# Reading a minibinder interface on a bacterial nucleotidyl transferase domain

The starting design is a 93-residue minibinder that rests three helices against its target, a bacterial polymerase nucleotidyl transferase domain-containing protein, possibly shown as just one domain. All structures and binding effects described here come from computer prediction, and none has been measured in a laboratory.

Target: MKTLNDIKQKLTDRKSDLFSRYPLRSLAIFGSFSREEQNEVSDLDIIVEFNEKIGIRFIDLADELEEITGIKTDLVSRKGVKEKYFKIINKDLIYV

Starting design: DEVDKVFALLDAAIAVMRLAIKAQKARSDAGSERNIRRIRRLARILERLKQYKRRLISQVKSGASDEEIEELMDKAEIFIYARYEIIGVDDDQ

Predicted complex (target, then binder):
Amino acid sequence: MKTLNDIKQKLTDRKSDLFSRYPLRSLAIFGSFSREEQNEVSDLDIIVEFNEKIGIRFIDLADELEEITGIKTDLVSRKGVKEKYFKIINKDLIYV
Amino acid sequence: DEVDKVFALLDAAIAVMRLAIKAQKARSDAGSERNIRRIRRLARILERLKQYKRRLISQVKSGASDEEIEELMDKAEIFIYARYEIIGVDDDQ
Repeated sequence: MKTLNDIKQKLTDRKSDLFSRYPLRSLAIFGSFSREEQNEVSDLDIIVEFNEKIGIRFIDLADELEEITGIKTDLVSRKGVKEKYFKIINKDLIYV
Repeated sequence: DEVDKVFALLDAAIAVMRLAIKAQKARSDAGSERNIRRIRRLARILERLKQYKRRLISQVKSGASDEEIEELMDKAEIFIYARYEIIGVDDDQ
């Protein structure tokens, strides 16, 4: 089973490349992995803040993050998250 | 009412996903591995939106509790808004 530290390391290793190719302001892990409550079938929850809207490339980013981590990834755009929901997940955010 | 607003949101999101899939299929590079992967993921998103709509219809018709219906509406909205980069429109103007 992949651990939070494993995932953080894989993303950190690719951070410079990802941030140069996508207009990312921030990238953070949340959900079960950030709380270390994941099981063998847990999706990896990642929230990203963009400097500009990226359209279809959002799909490309999600696929690339799955390749990097080896885990089915649920990618979330910060801009679409209502503040009431963000307050809940903000407590668990682990920025890369 | 709140349920009607969520149905409208689901219908709009479904329409956007259908247009996005059509646009990708119309590209000159539609057969490329990247484009095939894009279409596959967009189709999975579209199916999830349809499933949310079907589940919400079922709960409303079966007389599910207000709490159950609100929970499903929240999940549907969260799912849609998470995909803002594809579905959303900047409305803060």

Binder Gln24, on helix 1, and Arg38, Arg41 and Leu42, on helix 2, surround the target's Ile56 and Ile59, with the arginines reaching neighbouring acids. Helix 3 lies along the target strand containing Val76 and Ser77. Each mutant is made from the running best, initially this design, and compared with it. Mutations always name binder residues.

## Around the target's central helix and strand

Ala82→Gly leaves predicted binding about unchanged. This helix 3 residue stops packing against target Val76 but keeps its backbone hydrogen bond to Ser77, so the methyl group appears dispensable.

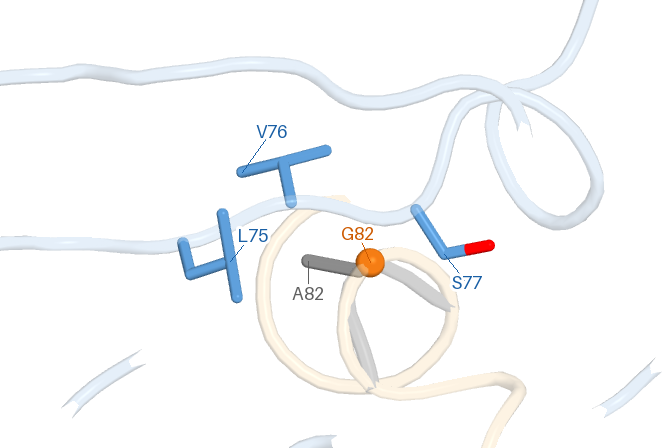
Ala82→Gly beside target Val76 and Ser77, with the old side chain gray, the new one orange and target residues blue. Here and below, any dashes link polar atoms that lie close in one sampled model; the text counts only contacts that most of the models share.

Arg41→Lys also makes little predicted difference. Lysine is likewise long and positive, and it preserves both the packing against target Ile59 and Ala62 and the salt bridges to Asp63 and Glu66.

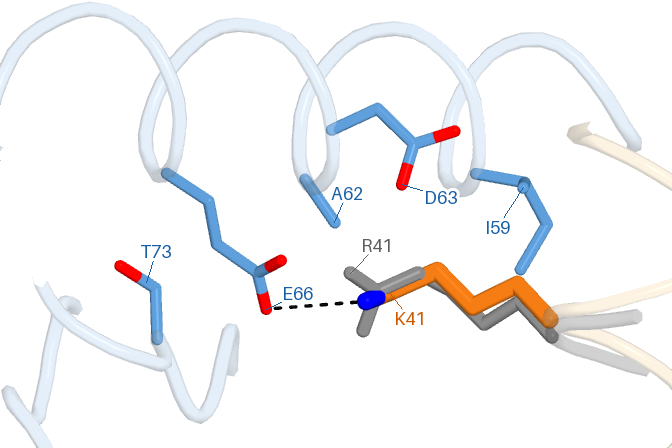
Arg41→Lys with target Ile59, Ala62, Asp63 and Glu66.

Gln24→Asp is a much poorer predicted binder. Glutamine lies against target Ile56, which the shorter aspartate only grazes, and binder Tyr81 loses contact with target Lys82. A negative charge beside a hydrophobic side chain may add to the cost.

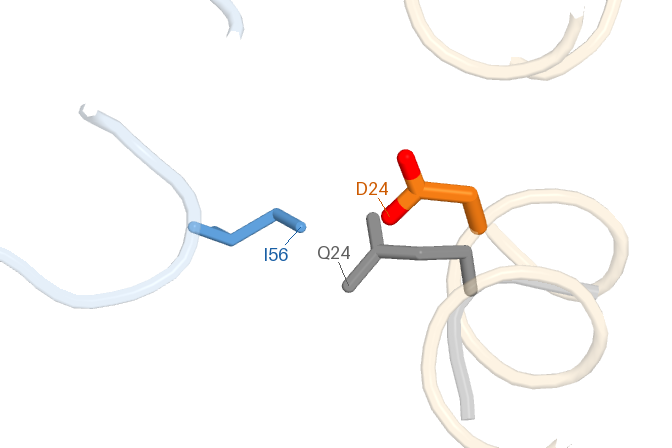
Gln24→Asp near target Ile56.

Glu85→Trp is predicted to impair binding severely. On helix 3, the glutamate nestles among target Phe50, Lys53, Ile54 and Phe58, hydrogen bonding to Ser77 and the backbones of Ile54 and Gly55. Tryptophan keeps much of the packing and a bond to Ser77, but loses the bonds to Ile54 and Gly55. This pocket probably needs a hydrogen bond acceptor more than a large ring.

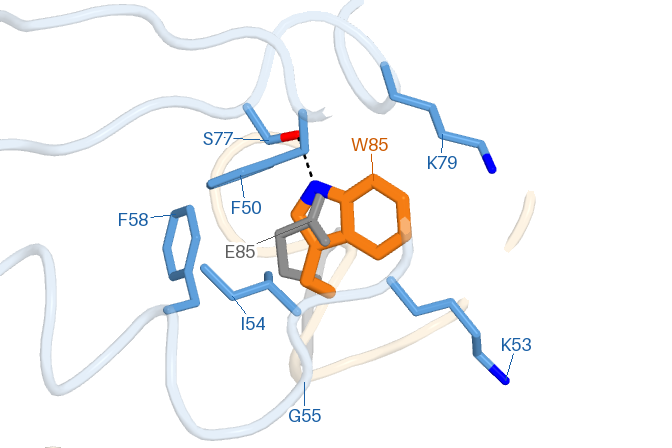
Glu85→Trp among target Phe50, Lys53, Ile54, Gly55, Phe58 and Ser77.

Ile86→Val, one residue along, is about neutral for predicted binding. The smaller branched side chain still reaches target Phe58 and Ile59. Binder Glu85 loses its backbone bond to target Gly55, suggesting that this particular bond is not essential.

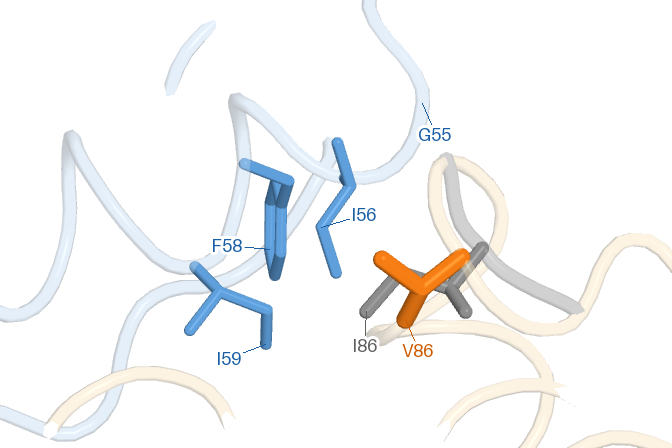
Ile86→Val against target Phe58 and Ile59.

Arg34→Asn/Leu42→Tyr/Ala82→Thr gives a far poorer predicted binder. Position 34, on helix 2, remains marginal, and Thr82 keeps alanine's contacts. Tyr42 holds target Ile56 but loses Ile59, as does binder Arg38. The ring may fit this hydrophobic patch badly, though the mutations cannot be separated.

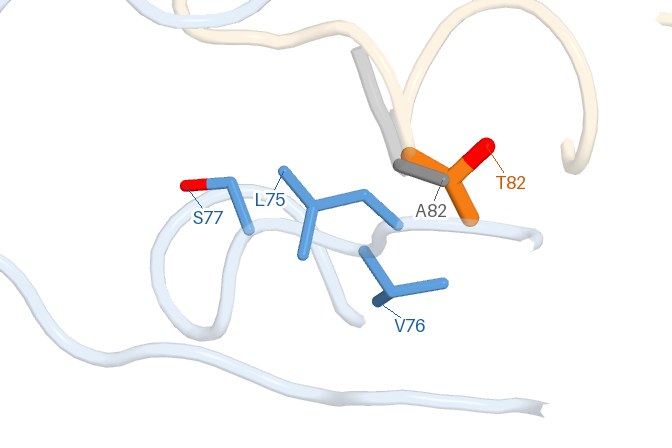
Ala82→Thr beside target Leu75, Val76 and Ser77.

## Helix 3 near target Tyr85, and the face of helix 2

Ile78→Phe is predicted to improve binding and becomes the running best. Isoleucine packs only against target Tyr85, whereas phenylalanine also reaches Val76, Val81 and Ile89. The ring seems to fill a hydrophobic hollow that was partly empty. Nearby, binder Asp74 also settles against target Tyr85.

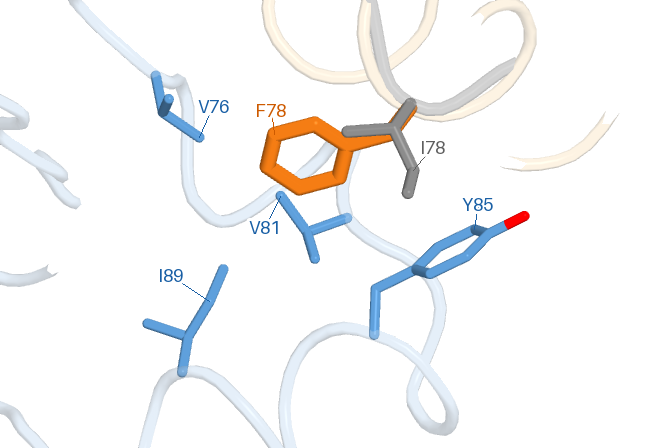
Ile78→Phe among target Val76, Val81, Tyr85 and Ile89.

Arg38→Trp/Asp74→Ile/Ala82→Tyr is a poorer predicted binder, and it sits in a different pose. Trp38 keeps target Ile56 but loses Ile59 and the salt bridge to Asp60. On helix 3, Ile74 gives up a salt bridge to target Lys84 and a hydrogen bond to Tyr85. Tyr82 trades target Val76 and the backbone bond to Ser77 for packing against Phe58 and Ser77. Lost polar pairings and added bulk could both contribute.

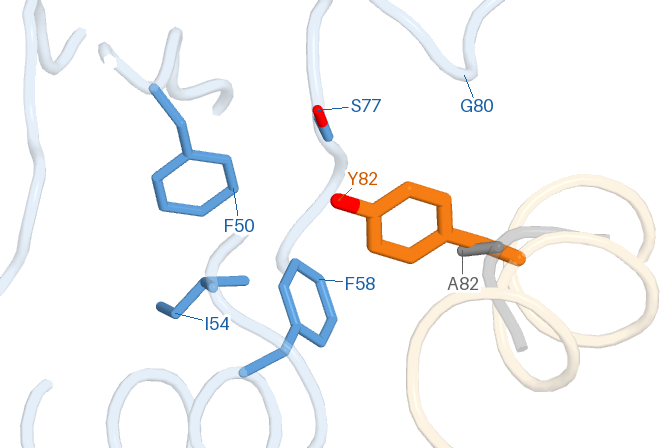
Ala82→Tyr near target Phe58 and Ser77, with the old binder laid onto the new pose.

Gln24→Met/Arg41→His/Leu42→Arg sharply impairs predicted binding. Met24 leaves target Ile56, His41 retains only Ile59, and Arg42 merely brushes both isoleucines. Binder Glu85 also loses its bond to the target's Ile54 backbone. Uncovering the hydrophobic patch and placing a charge beside it is a plausible cause, but no single mutation can be blamed.

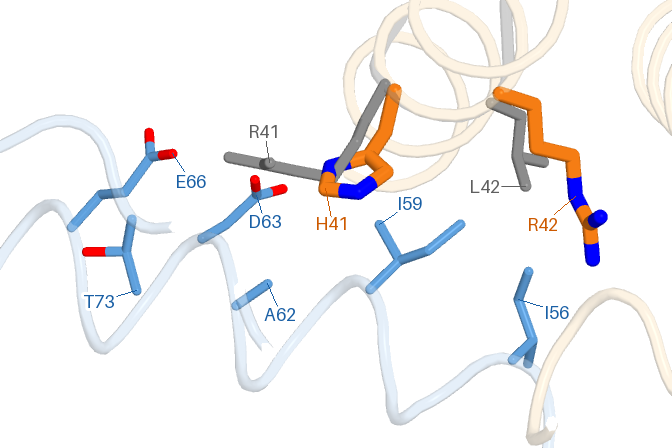
Arg41→His/Leu42→Arg with target Ile56, Ile59, Asp63 and Glu66.

Met17→Ile/Arg34→Leu/Asp90→Ser has little effect on predicted binding. In the running best, neither position 17 on helix 1 nor position 90 in the tail has a lasting target contact. Leu34 mostly gives up arginine's packing against target Asp60, which appears to matter little.

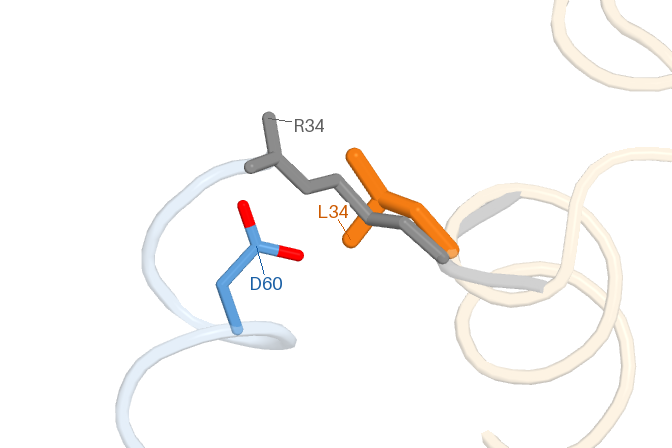
Arg34→Leu near target Asp60.

Asp74→Ile/Arg83→Asn/Ile86→Phe, all on helix 3, is predicted to impair binding. Ile74 again forfeits the polar links to target Lys84 and Tyr85. Neutral Asn83 cannot keep the salt bridge to the target's own Asp74, and Phe86 holds target Ile59 but loses Phe58. Binder Arg44 and Arg48 gain salt bridges to target Glu66 and Asp74, apparently without making up the difference.

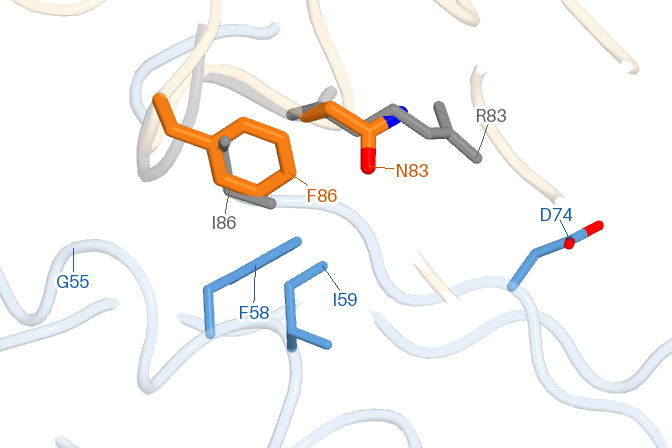
Ile86→Phe/Arg83→Asn near target Phe58, Ile59 and Asp74.

Arg34→Tyr/Arg37→Ile/Ala82→Ile is a far poorer predicted binder, with no reliable placement on the target and so no new contacts to interpret. Both helix 2 arginines lay at the rim, near target acids. One possibility is that isoleucine crowds position 82, where the binder backbone comes close enough to bond with target Ser77.

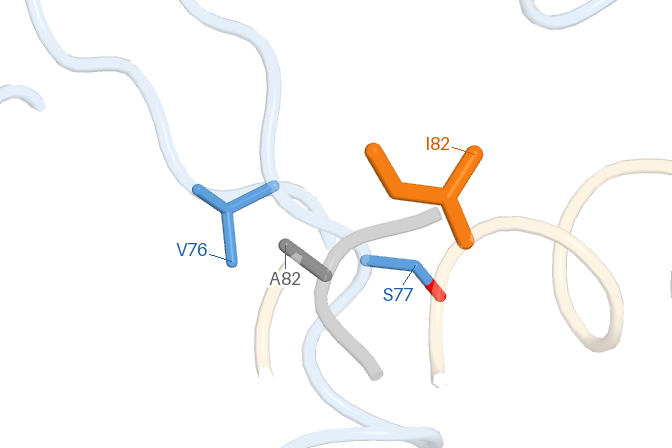
Ala82→Ile near target Val76 and Ser77, with the mutant laid onto the earlier design's pose.

## The binder's outskirts and the target's acidic side

With Leu19→Gly/Ile36→Val/Asp91→Ser, predicted binding stays much the same. Positions 19 and 36, on helices 1 and 2, make no sustained contact with the target, and Ser91 in the tail only skims target Lys82. Glycine can destabilize a helix, so this result need not mean the fold is equally stable.

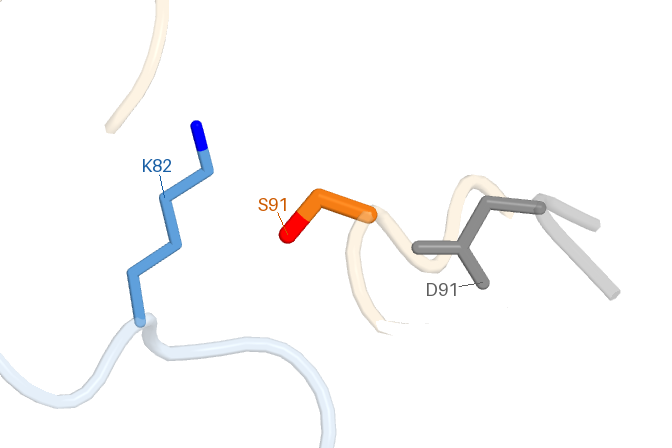
Asp91→Ser near target Lys82, with the old binder laid onto the new pose.

Arg41→Val/Leu42→Tyr/Ile86→Val is predicted to impair binding greatly. Val41 keeps target Ile59 but loses Ala62 and the salt bridges to Asp63 and Glu66. Tyr42 touches both target isoleucines this time, yet binder Arg38 again loses Ile59, and Val86 loses target Phe58. Since Ile86→Val was tolerated alone in the starting design, suspicion falls mainly on helix 2.

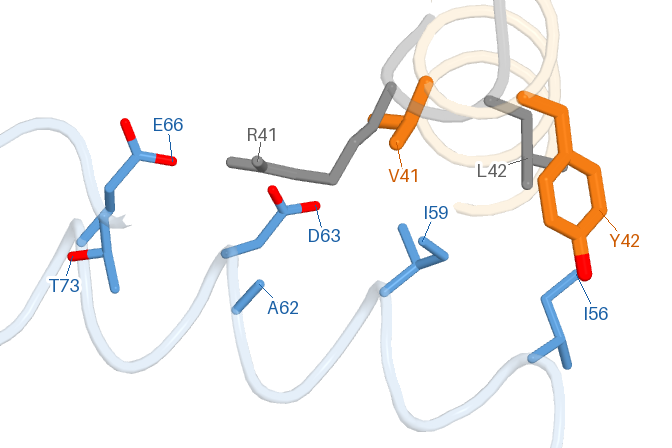
Arg41→Val/Leu42→Tyr with target Ile56, Ile59, Asp63 and Glu66.

Arg41→His/Glu68→Arg/Arg83→Lys is a better predicted binder and takes over as the running best. His41 packs against target Ile59, Ala62 and Asp63 and hydrogen bonds to Asp63, while binder Arg44 takes up the salt bridge to Glu66, despite lying near the target's positive Lys72. Lys83 keeps the bridge to target Asp74, adding contact with Phe58 and a bond to the Leu75 backbone. Arg68, on helix 3, stays clear of the target.

The credit cannot be divided. His41 also appeared in a much poorer predicted binder, alongside Met24 and Arg42, so its value may depend on its neighbours.

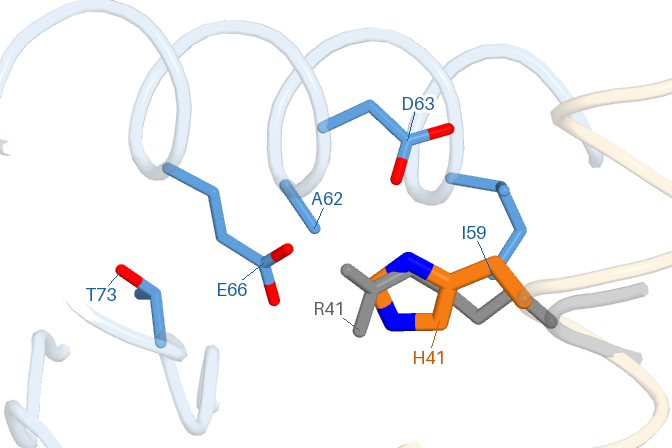
Arg41→His with target Ile59, Ala62, Asp63 and Glu66.

Asp74→Asn/Asp91→Pro/Gln93→Glu barely shifts predicted binding. Asn74 keeps aspartate's packing and hydrogen bonds with target Tyr85, suggesting that polarity matters more than charge here. In the tail, Pro91 meets target Gly80 and Lys82, and Glu93 remains free. Binder Glu77 loses its salt bridge to target Lys84.

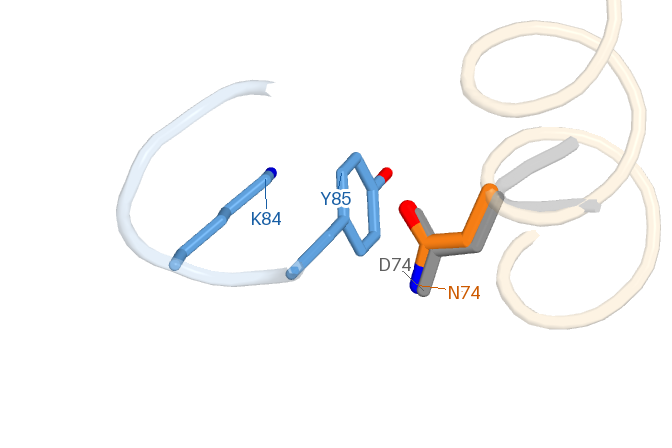
Asp74→Asn beside target Lys84 and Tyr85.

## Helix 2 over the target's isoleucines

Ile45→Gly makes a much poorer predicted binder, although the isoleucine hardly reaches target Ile59. Its direct contacts do not explain so large an effect. However, binder His41 loses target Ala62, and binder Arg44 loses target Glu66 and Lys72. Ile45 probably supports helix 2, and flexible glycine may let these neighbours slip.

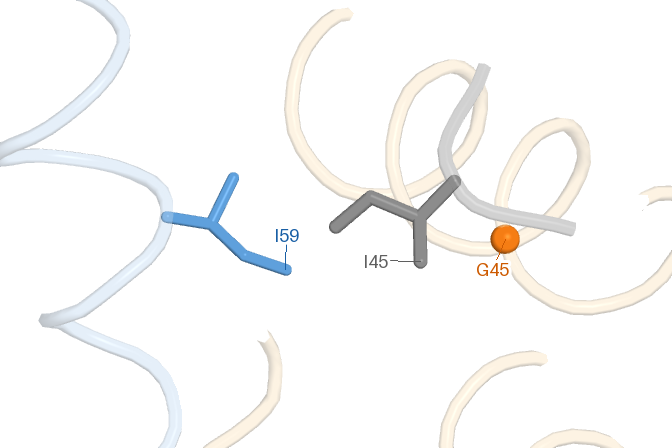
Ile45→Gly near target Ile59.

Arg38→Tyr/Phe79→Leu/Ala82→His is predicted to impair binding drastically, and no dependable pose emerges. Tyrosine cannot reproduce the salt bridge to target Asp60, and histidine adds bulk beside target Val76 and Ser77. Phe79, on helix 3, only grazed target Asp74 but might support the fold. Without a pose, these explanations remain guesses.

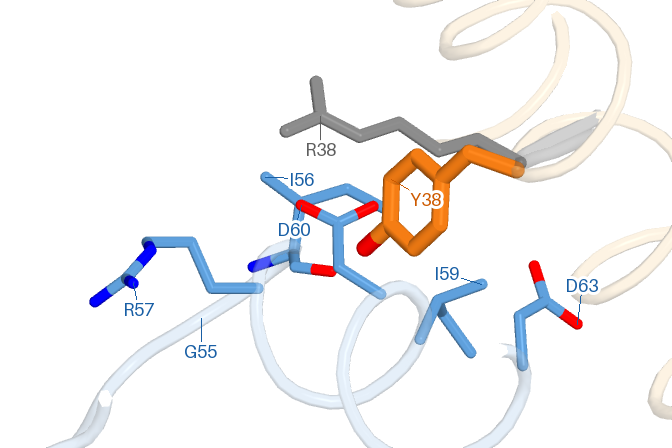
Arg38→Tyr near target Ile56, Ile59 and Asp60, with the mutant laid onto the earlier design's pose.

## What the target asks of a binder

The best design overall carries Ile78→Phe and Arg41→His/Glu68→Arg/Arg83→Lys. It is a better predicted binder than the start, and its interface is modelled with confidence.

Final design: DEVDKVFALLDAAIAVMRLAIKAQKARSDAGSERNIRRIRHLARILERLKQYKRRLISQVKSGASDERIEELMDKAEFFIYAKYEIIGVDDDQ

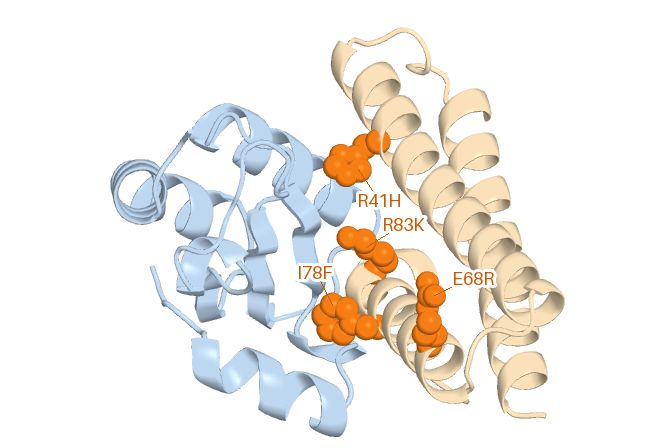
The final complex, with the target pale blue, the binder pale orange and side chains that differ from the start as orange spheres.

The predictions favor covering two hydrophobic areas. Binder Phe78, the only gain traced to a single mutation, fills the hollow at target Val76, Val81, Tyr85 and Ile89. Binder Gln24, Arg38, Leu42 and Ile86 cover the patch around target Ile56 and Ile59, with Ile45 apparently supporting them. Between these areas, binder Glu85 supplies hydrogen bonds, and a small alanine or glycine at 82 suits the close approach to the target strand.

Around the edges, the predictions favor polar partners. Binder Arg38, Arg44, Arg48 and Lys83 pair with target Asp60, Glu66 and Asp74. Arginine, lysine or histidine at binder position 41 can engage target Asp63, and aspartate or asparagine at binder position 74 suits target Tyr85.

The clearest changes to avoid are aspartate at binder position 24, glycine at 45 and tryptophan at 85, each predicted to be very costly alone. Aromatic rings at 38, tyrosine or arginine at 42, isoleucine at 74 and anything larger than alanine at 82 also look unfavorable, though that evidence comes only from combined mutations.